Biochemist: An aspartate sits in a loop just ahead of a helix on our target, an archaeal ribosomal subunit interface protein, and we have a nanobody designed against that patch.

The target sequence is: MAETIKLGGNIELIGFSELDGGSMIILKKIVGSYARKFSDSLKDFENLVLELTGQGNELEINAKLIVGGKETPANAKDKNLFVALDTTLKKLEKEIK

The starting nanobody is: EVQLVESGGGLVKPGGSLRLSCAASGFTFSVTGMAWFRQAPGKEREFVSAIRDKLRTHYADSVKGRFTISRDNAKNSLYLQMNSLRAEDTAVYYCARRGPGRQHFTVESIDYWGQGTLVTVSS

Co-folded model of the target and the binder:
């Protein structure tokens, strides 16, 4: 069962509960930076949902950005969580301009 | 500077016990996943045990029930209690720190290694 961690009421993290605290601190900074960009640039920003999955040495971030009820998905894989995360969030940013 | 210094290795008879210690410095130990690996002569370094910052533990099948990993965050120290030792446990034991952004404890995911402490199990 993947647990959900909520940040600030508009960010949901699914499957991150076993991440080391040091990695979580870095993750929160990255995600928070992008969420501020979305909130500043998108009038109807509702929610950013991030799910961490993976097998073997590969980690996958599956993201869903919700604006005005419309969902925009993105994903990326990498051996390093932060590379997968940054790639995924950049794809979302590009999709919404 | 990150440092990991192992101690507690030595010569022990089969069935005996040893307790390994690893003194850590140069990073925030309490939020970092830590592990023990070992390397027997002529073999590759292999996973022994790991402990996450939230204290969940993992063990290789070959040591389950015999070895216990623990940590003391106040002392920045990692421990391995080794009981019921066998000749096949003879190896150099390494304290290891898992790098940021990694989820698994593999040789690839470790970003700092100690110098190692030799454990010899012999009649």
């Amino acid at each position: 069962m993947a647990e959900t961690i909520k940040l600030g009421g508009n960010i949901e993290l699914i499957g991150f509960s076993e991440l080391d605290g040091g990695s979580m601190i870095i993750l929160k900074k990255i995600v928070g930076s992008y969420a501020r960009k979305f909130s500043d640039s998108l009038k109807d920003f509702e929610n950013l949902v991030l799910e961490l999955t993976g097998q073997g040495n590969e980690l996958e971030i599956n993201a869903k950005l919700i604006v005005g009820g419309k969902e925009t998905p993105a994903n990326a894989k990498d051996k390093n969580l932060f590379v997968a995360l940054d790639t995924t969030l950049k794809k979302l940013e590009k999709e919404i301009k | 500077e990150v440092q990991l210094v192992e101690s507690g290795g030595g010569l022990v008879k089969p069935g005996g016990s040893l307790r390994l210690s690893c003194a850590a410095s140069g990073f925030t130990f309490s939020v970092t996943g830590m592990a023990w690996f070992r390397q027997a002569p002529g073999k590759e370094r292999e996973f022994v045990s790991a402990i996450r910052d939230k204290l969940r533990t993992h063990y290789a099948d070959s040591v389950k029930g015999r070895f216990t990993i623990s940590r003391d965050n106040a002392k920045n120290s990692l421990y391995l209690q080794m009981n019921s030792l066998r000749a096949e446990d003879t190896a150099v034991y390494y304290c290891a720190r898992r790098g940021p952004g990694r989820q698994h404890f593999t040789v690839e995911s470790i970003d700092y290694w100690g110098q190692g402490t030799l454990v010899t199990v012999s009649s």

How do they meet?

Structural biologist: Every structure and binding effect I describe is computed, not measured in a laboratory. Numbering runs sequentially along each chain, without an antibody scheme. Your aspartate is target D20, which contacts binder G33 in CDR1, D53 in CDR2 and R98 in CDR3. Further along, CDR3 reaches target S23, L59, K79 and L81. Each variant is compared with the parent, meaning the best design so far.

Biochemist: In what direction, if any, would D53S move binding?

Structural biologist: Downward, by prediction. Binder D53 rests against target D20, despite their like charges, and hydrogen bonds to the backbone of target G21. Serine yields no reliable pose, so I can only infer that those contacts outweigh the repulsion. D53 stays.

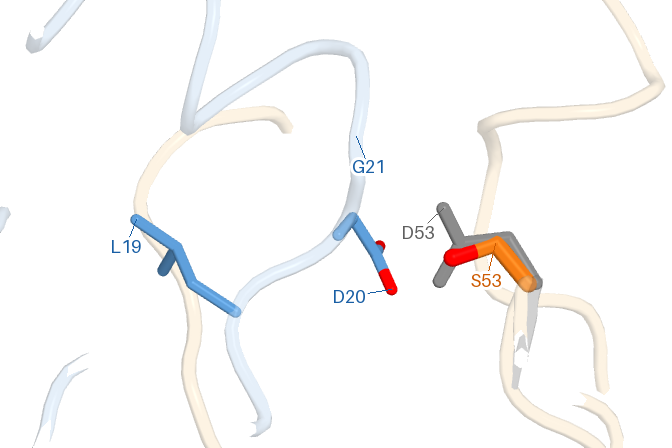
D53S laid onto the parent's pose, with the old side chain gray, the new one orange, and target L19, D20 and G21 blue. The close-ups each come from a single predicted structure, whose polar contacts are dashed; a bond that most other predictions lack is treated as absent in the text.

Biochemist: Before I put V31L on the order sheet, does it hurt binding?

Structural biologist: No, it is predicted to help. Valine lies against target G21 and G22 at the start of the helix. Leucine keeps the G21 packing and the backbone hydrogen bond with G22, so the contacts don't explain the gain. V31L becomes the parent.

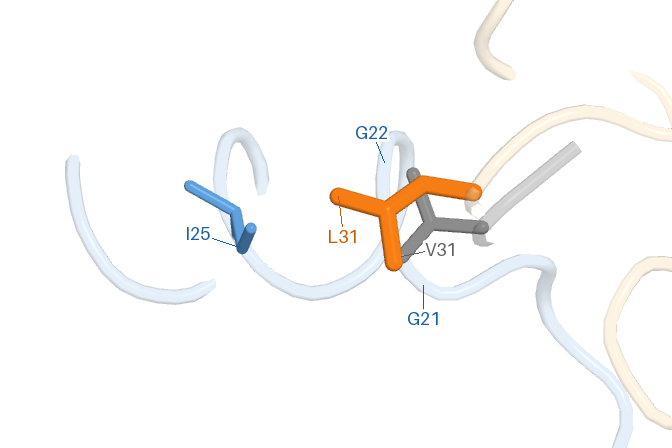
V31L beside target G21, G22 and I25.

Biochemist: What is your verdict on R52G: a help, a hindrance or neither?

Structural biologist: Neither, really, in the model. In this parent, binder R52 leans on target E18, forms a salt bridge with it and hydrogen bonds to its backbone. Glycine makes no lasting contact, which suggests those interactions bring little net benefit. The parent keeps R52.

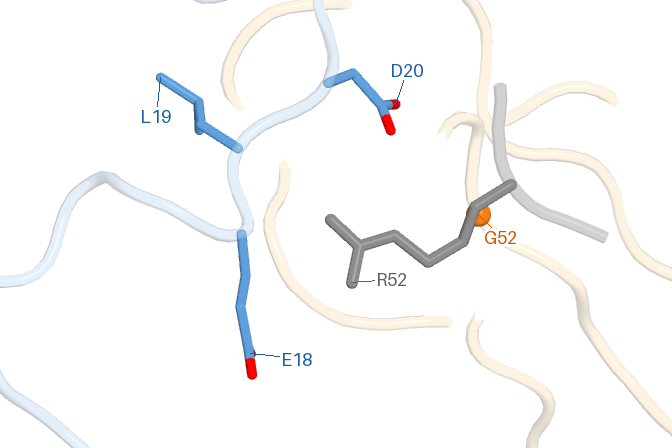
R52G beside target E18, L19 and D20.

Biochemist: Which way would G101M move binding?

Structural biologist: Sharply downward, the prediction says. The backbone of binder G101 hydrogen bonds to target S23 and to the backbone of target L81. With methionine there is no trustworthy pose. Such a close approach by the main chain probably leaves no room for a large side chain, and glycine stays.

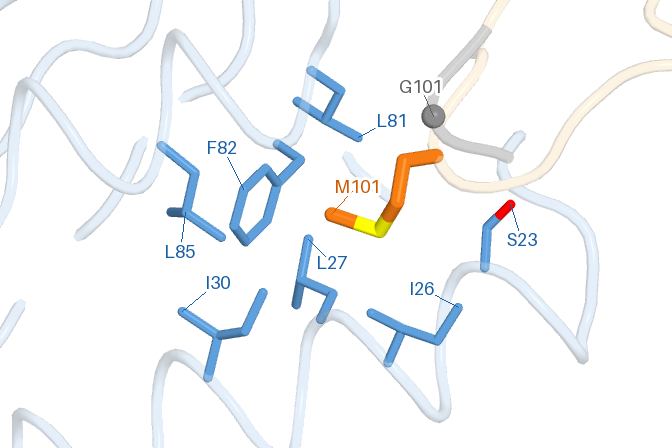
G101M among target residues including S23, I26, L81 and F82.

Biochemist: Would ordering R98K cost me any binding?

Structural biologist: No, it is modelled as essentially neutral. Lysine preserves arginine's salt bridge with target D20, so either positive residue seems to serve. Elsewhere, binder G33 and R52 lose their hydrogen bonds to the target, while binder D53 no longer holds its charge near D20. Those changes may offset one another. The parent retains R98.

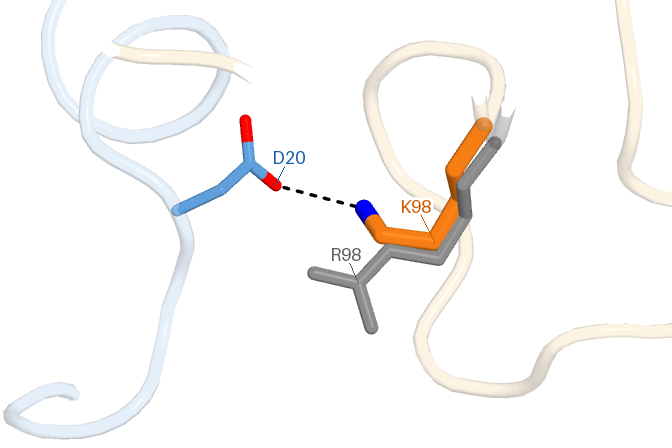
R98K beside target D20.

Biochemist: And R98E: help, hindrance or neither?

Structural biologist: A large predicted hindrance. Glutamate puts a negative charge where arginine pairs with target D20, and the model cannot place the variant with confidence. Taken with the lysine result, this suggests that the sign of the charge matters more here than the exact shape. We leave it out.

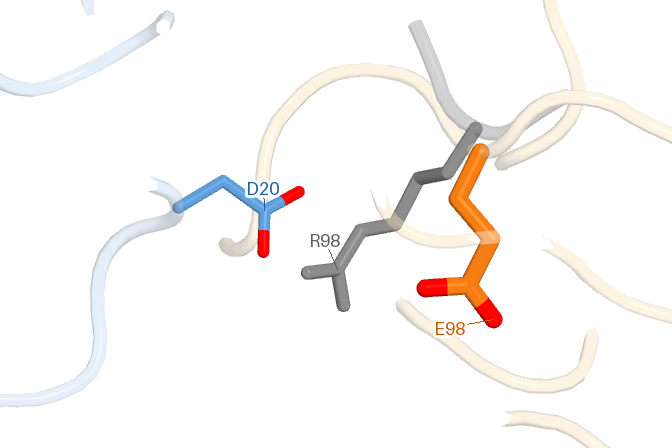
R98E laid onto the parent's pose, beside target D20.

Biochemist: Where would G101I take binding?

Structural biologist: Far down, as computed. Glycine's backbone bonds to target S23 and L81 give way to an uncertain pose. Isoleucine branches right beside the main chain, and like methionine it probably keeps the loop from settling against the target. The parent is unchanged.

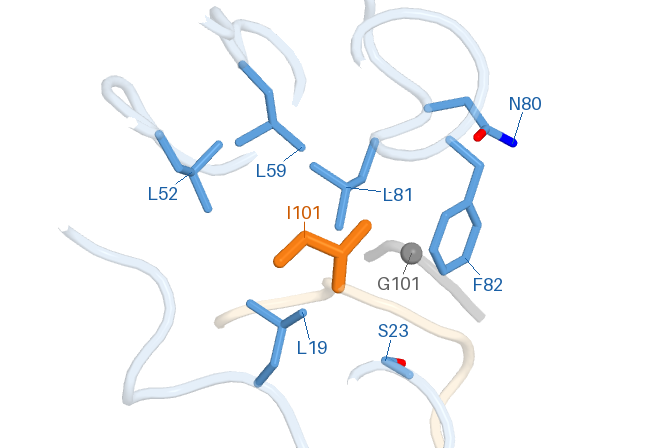
G101I among target residues including L19, S23, L81 and F82.

Biochemist: Before I order R102Y, does it hurt?

Structural biologist: No, predicted binding improves greatly. Binder R102 in CDR3 lies along target K79 and hydrogen bonds to its backbone. Tyrosine gives up that bond but covers both K79 and N80. Binder H104 also gains packing against target N57, while binder R52 loses its bond to the target E18 backbone. A flat ring may fit this loop better, and removing a positive charge beside a lysine may help too. R102Y joins V31L in the parent.

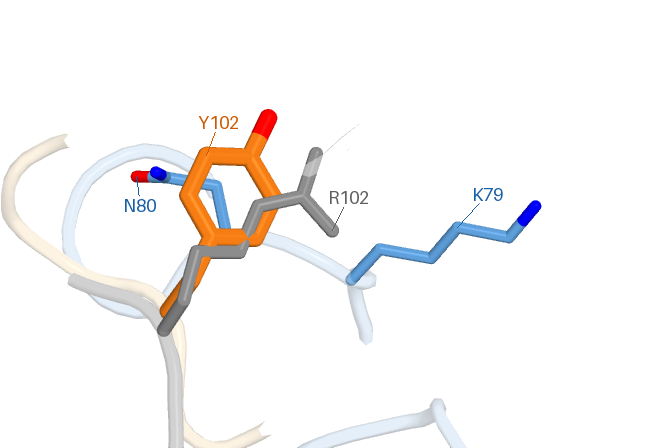
R102Y beside target K79 and N80.

Biochemist: Could you give me your verdict on P100L?

Structural biologist: Neither help nor hindrance is expected. Binder P100 hydrogen bonds through its backbone to target N80. Leucine keeps that bond and adds packing against G22 and I26 on the target helix. Perhaps losing proline's rigidity cancels the benefit of the extra contact. P100 stays.

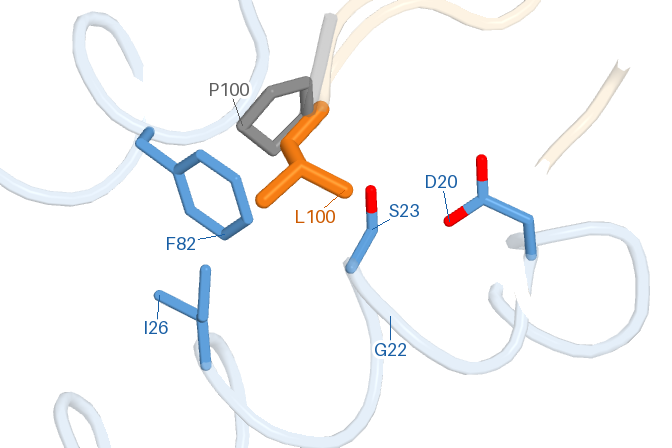
P100L near target residues including G22, S23 and I26.

Biochemist: In what direction would K54G move binding?

Structural biologist: Downward, in the prediction. Binder K54 in CDR2 hydrogen bonds to the backbone of target L19, whereas glycine has no persistent contact. Losing that link is a plausible cause, so the parent keeps lysine.

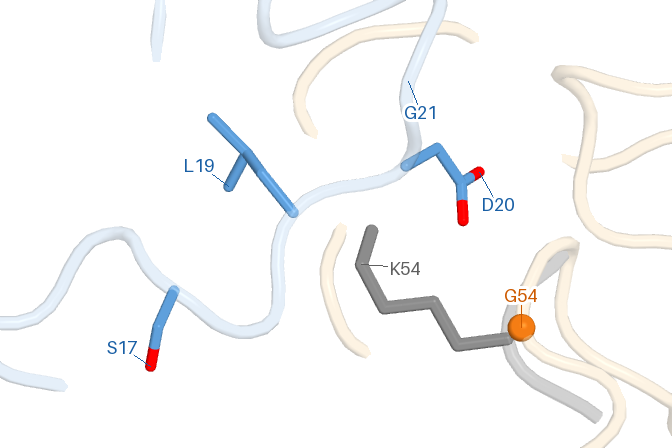
K54G beside target S17, L19, D20 and G21.

Biochemist: If Q103L goes on the order sheet, does binding suffer?

Structural biologist: No, it is predicted to improve. Binder Q103 touches target L59, on a strand, and leucine reaches both L59 and L19. A nonpolar side chain probably suits those leucines better than an amide does. Meanwhile binder G33 loses its hydrogen bond to target D20, and the charge of binder D53 is no longer close to D20. The parent is now V31L/R102Y/Q103L.

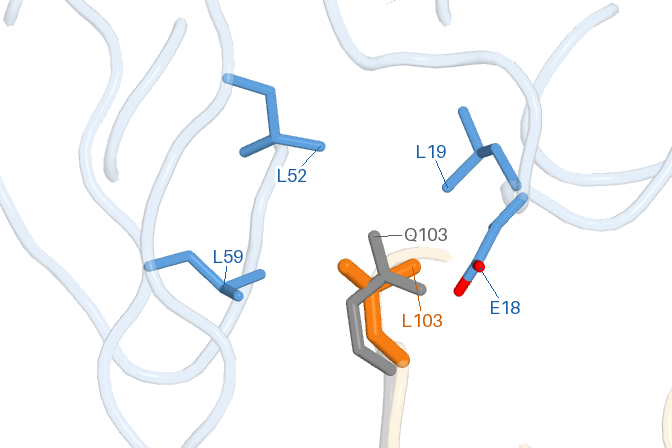
Q103L beside target E18, L19, L52 and L59.

Biochemist: Is G101L a help, a hindrance or neither?

Structural biologist: A severe hindrance, by computation. Where glycine brings its backbone up to target S23 and L81, leucine gives no dependable arrangement. Methionine, isoleucine and leucine differ in shape yet fare alike, which points to bulk as the problem. G101 remains.

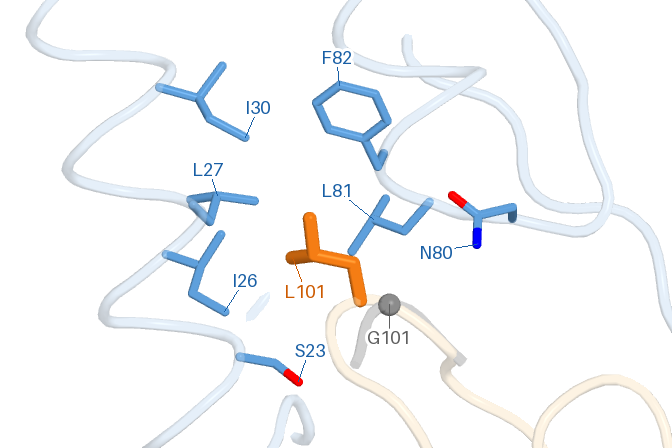
G101L among target residues including S23, I26, L81 and F82.

Biochemist: Which way, if any, does R52Y shift binding?

Structural biologist: Downward, according to the model. In the current parent, binder R52 only grazes target E18, and tyrosine does the same, so the contacts leave the loss unexplained. Since glycine is tolerated in an earlier parent, accommodating the ring may cost more than losing arginine does. R52 stays.

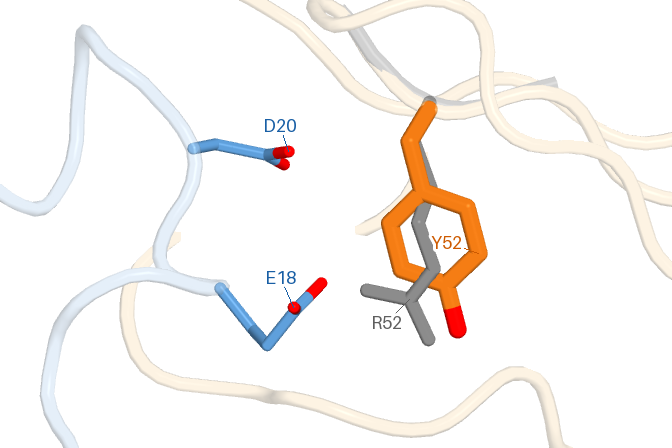
R52Y beside target E18 and D20.

Biochemist: Before I add G33K to the order, does it do any harm?

Structural biologist: Yes, predicted binding suffers badly. Binder G33 now only brushes target D20, yet with lysine no convincing pose emerges. A positive charge near an aspartate sounds attractive, but there may be no space for it, or CDR1 may need glycine to hold its shape. We keep G33.

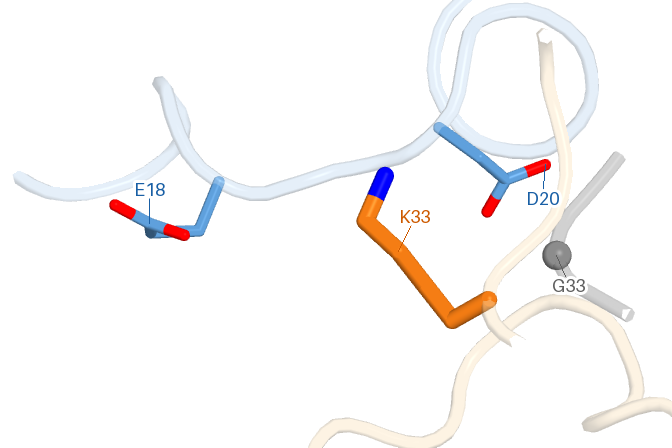
G33K beside target E18 and D20.

Biochemist: Your verdict on K54L?

Structural biologist: A hindrance, as modelled. Leucine loses lysine's hydrogen bond to the target L19 backbone and finds no stable contact. Binder G33 and R52 regain their hydrogen bonds to target D20 and E18, but the charge of binder D53 is again near D20. Neither glycine nor leucine offers a side-chain donor, which may explain both results. K54 stays.

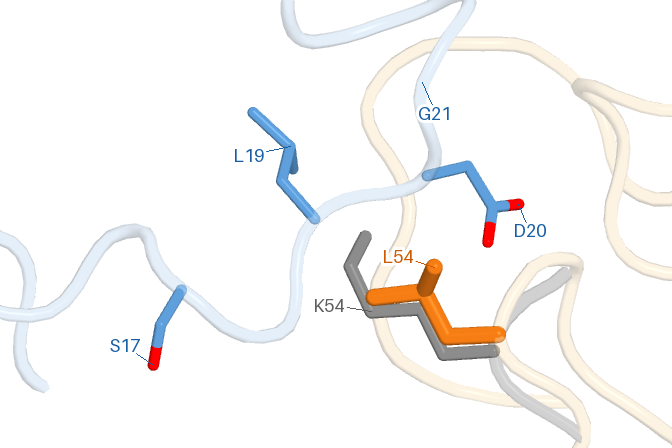
K54L beside target S17, L19, D20 and G21.

Biochemist: In what direction would L103E move binding?

Structural biologist: Steeply downward, by prediction. Leucine spans target L19 and L59, while glutamate keeps only L59. Placing a charge against nonpolar side chains probably carries a heavy cost in lost hydration. That fits the order here: leucine, then neutral glutamine, then glutamate. L103 stays.

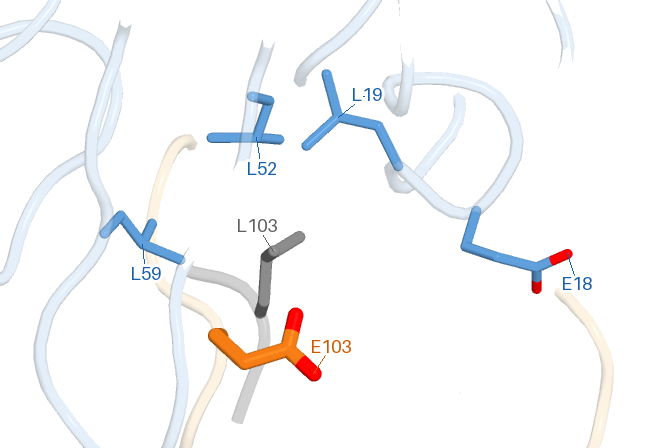
L103E beside target E18, L19, L52 and L59.

Biochemist: Which design comes out best overall?

Structural biologist: V31L/R102Y/Q103L, which is predicted to bind far better than the start and has a confidently modelled interface.

Its sequence is: EVQLVESGGGLVKPGGSLRLSCAASGFTFSLTGMAWFRQAPGKEREFVSAIRDKLRTHYADSVKGRFTISRDNAKNSLYLQMNSLRAEDTAVYYCARRGPGYLHFTVESIDYWGQGTLVTVSS

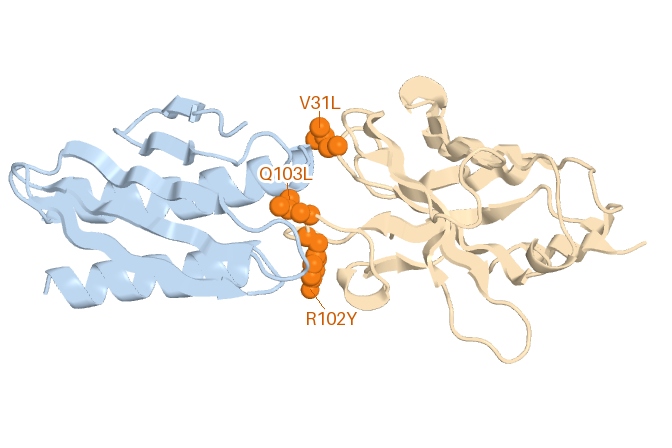
The whole final complex, with the target pale blue, the binder pale orange and the V31L/R102Y/Q103L side chains as orange spheres.

Biochemist: So what does this target want from a binder?

Structural biologist: The predictions favor a close-fitting CDR3, with glycine at 101 bringing its backbone to target S23 and L81, an aromatic tyrosine at 102 against target K79 and N80, and a nonpolar leucine at 103 against target L19 and L59. Binder H104 and E108 also contact target G56 and K79, respectively, though no variant tests them.

Around target D20, they favor a positive charge at binder position 98, either arginine or lysine, with binder D53 and K54 hydrogen bonding to the target backbone. Leucine is preferred to valine at binder position 31, for reasons the contacts leave open.

The predictions argue most strongly against bulk at binder position 101, lysine at 33 and negative charge at 98 or 103. They also disfavor tyrosine at 52, serine at 53, and glycine or leucine at 54. Contacts alone are an imperfect guide: P100L adds some and R52G removes some, yet neither appreciably changes predicted binding.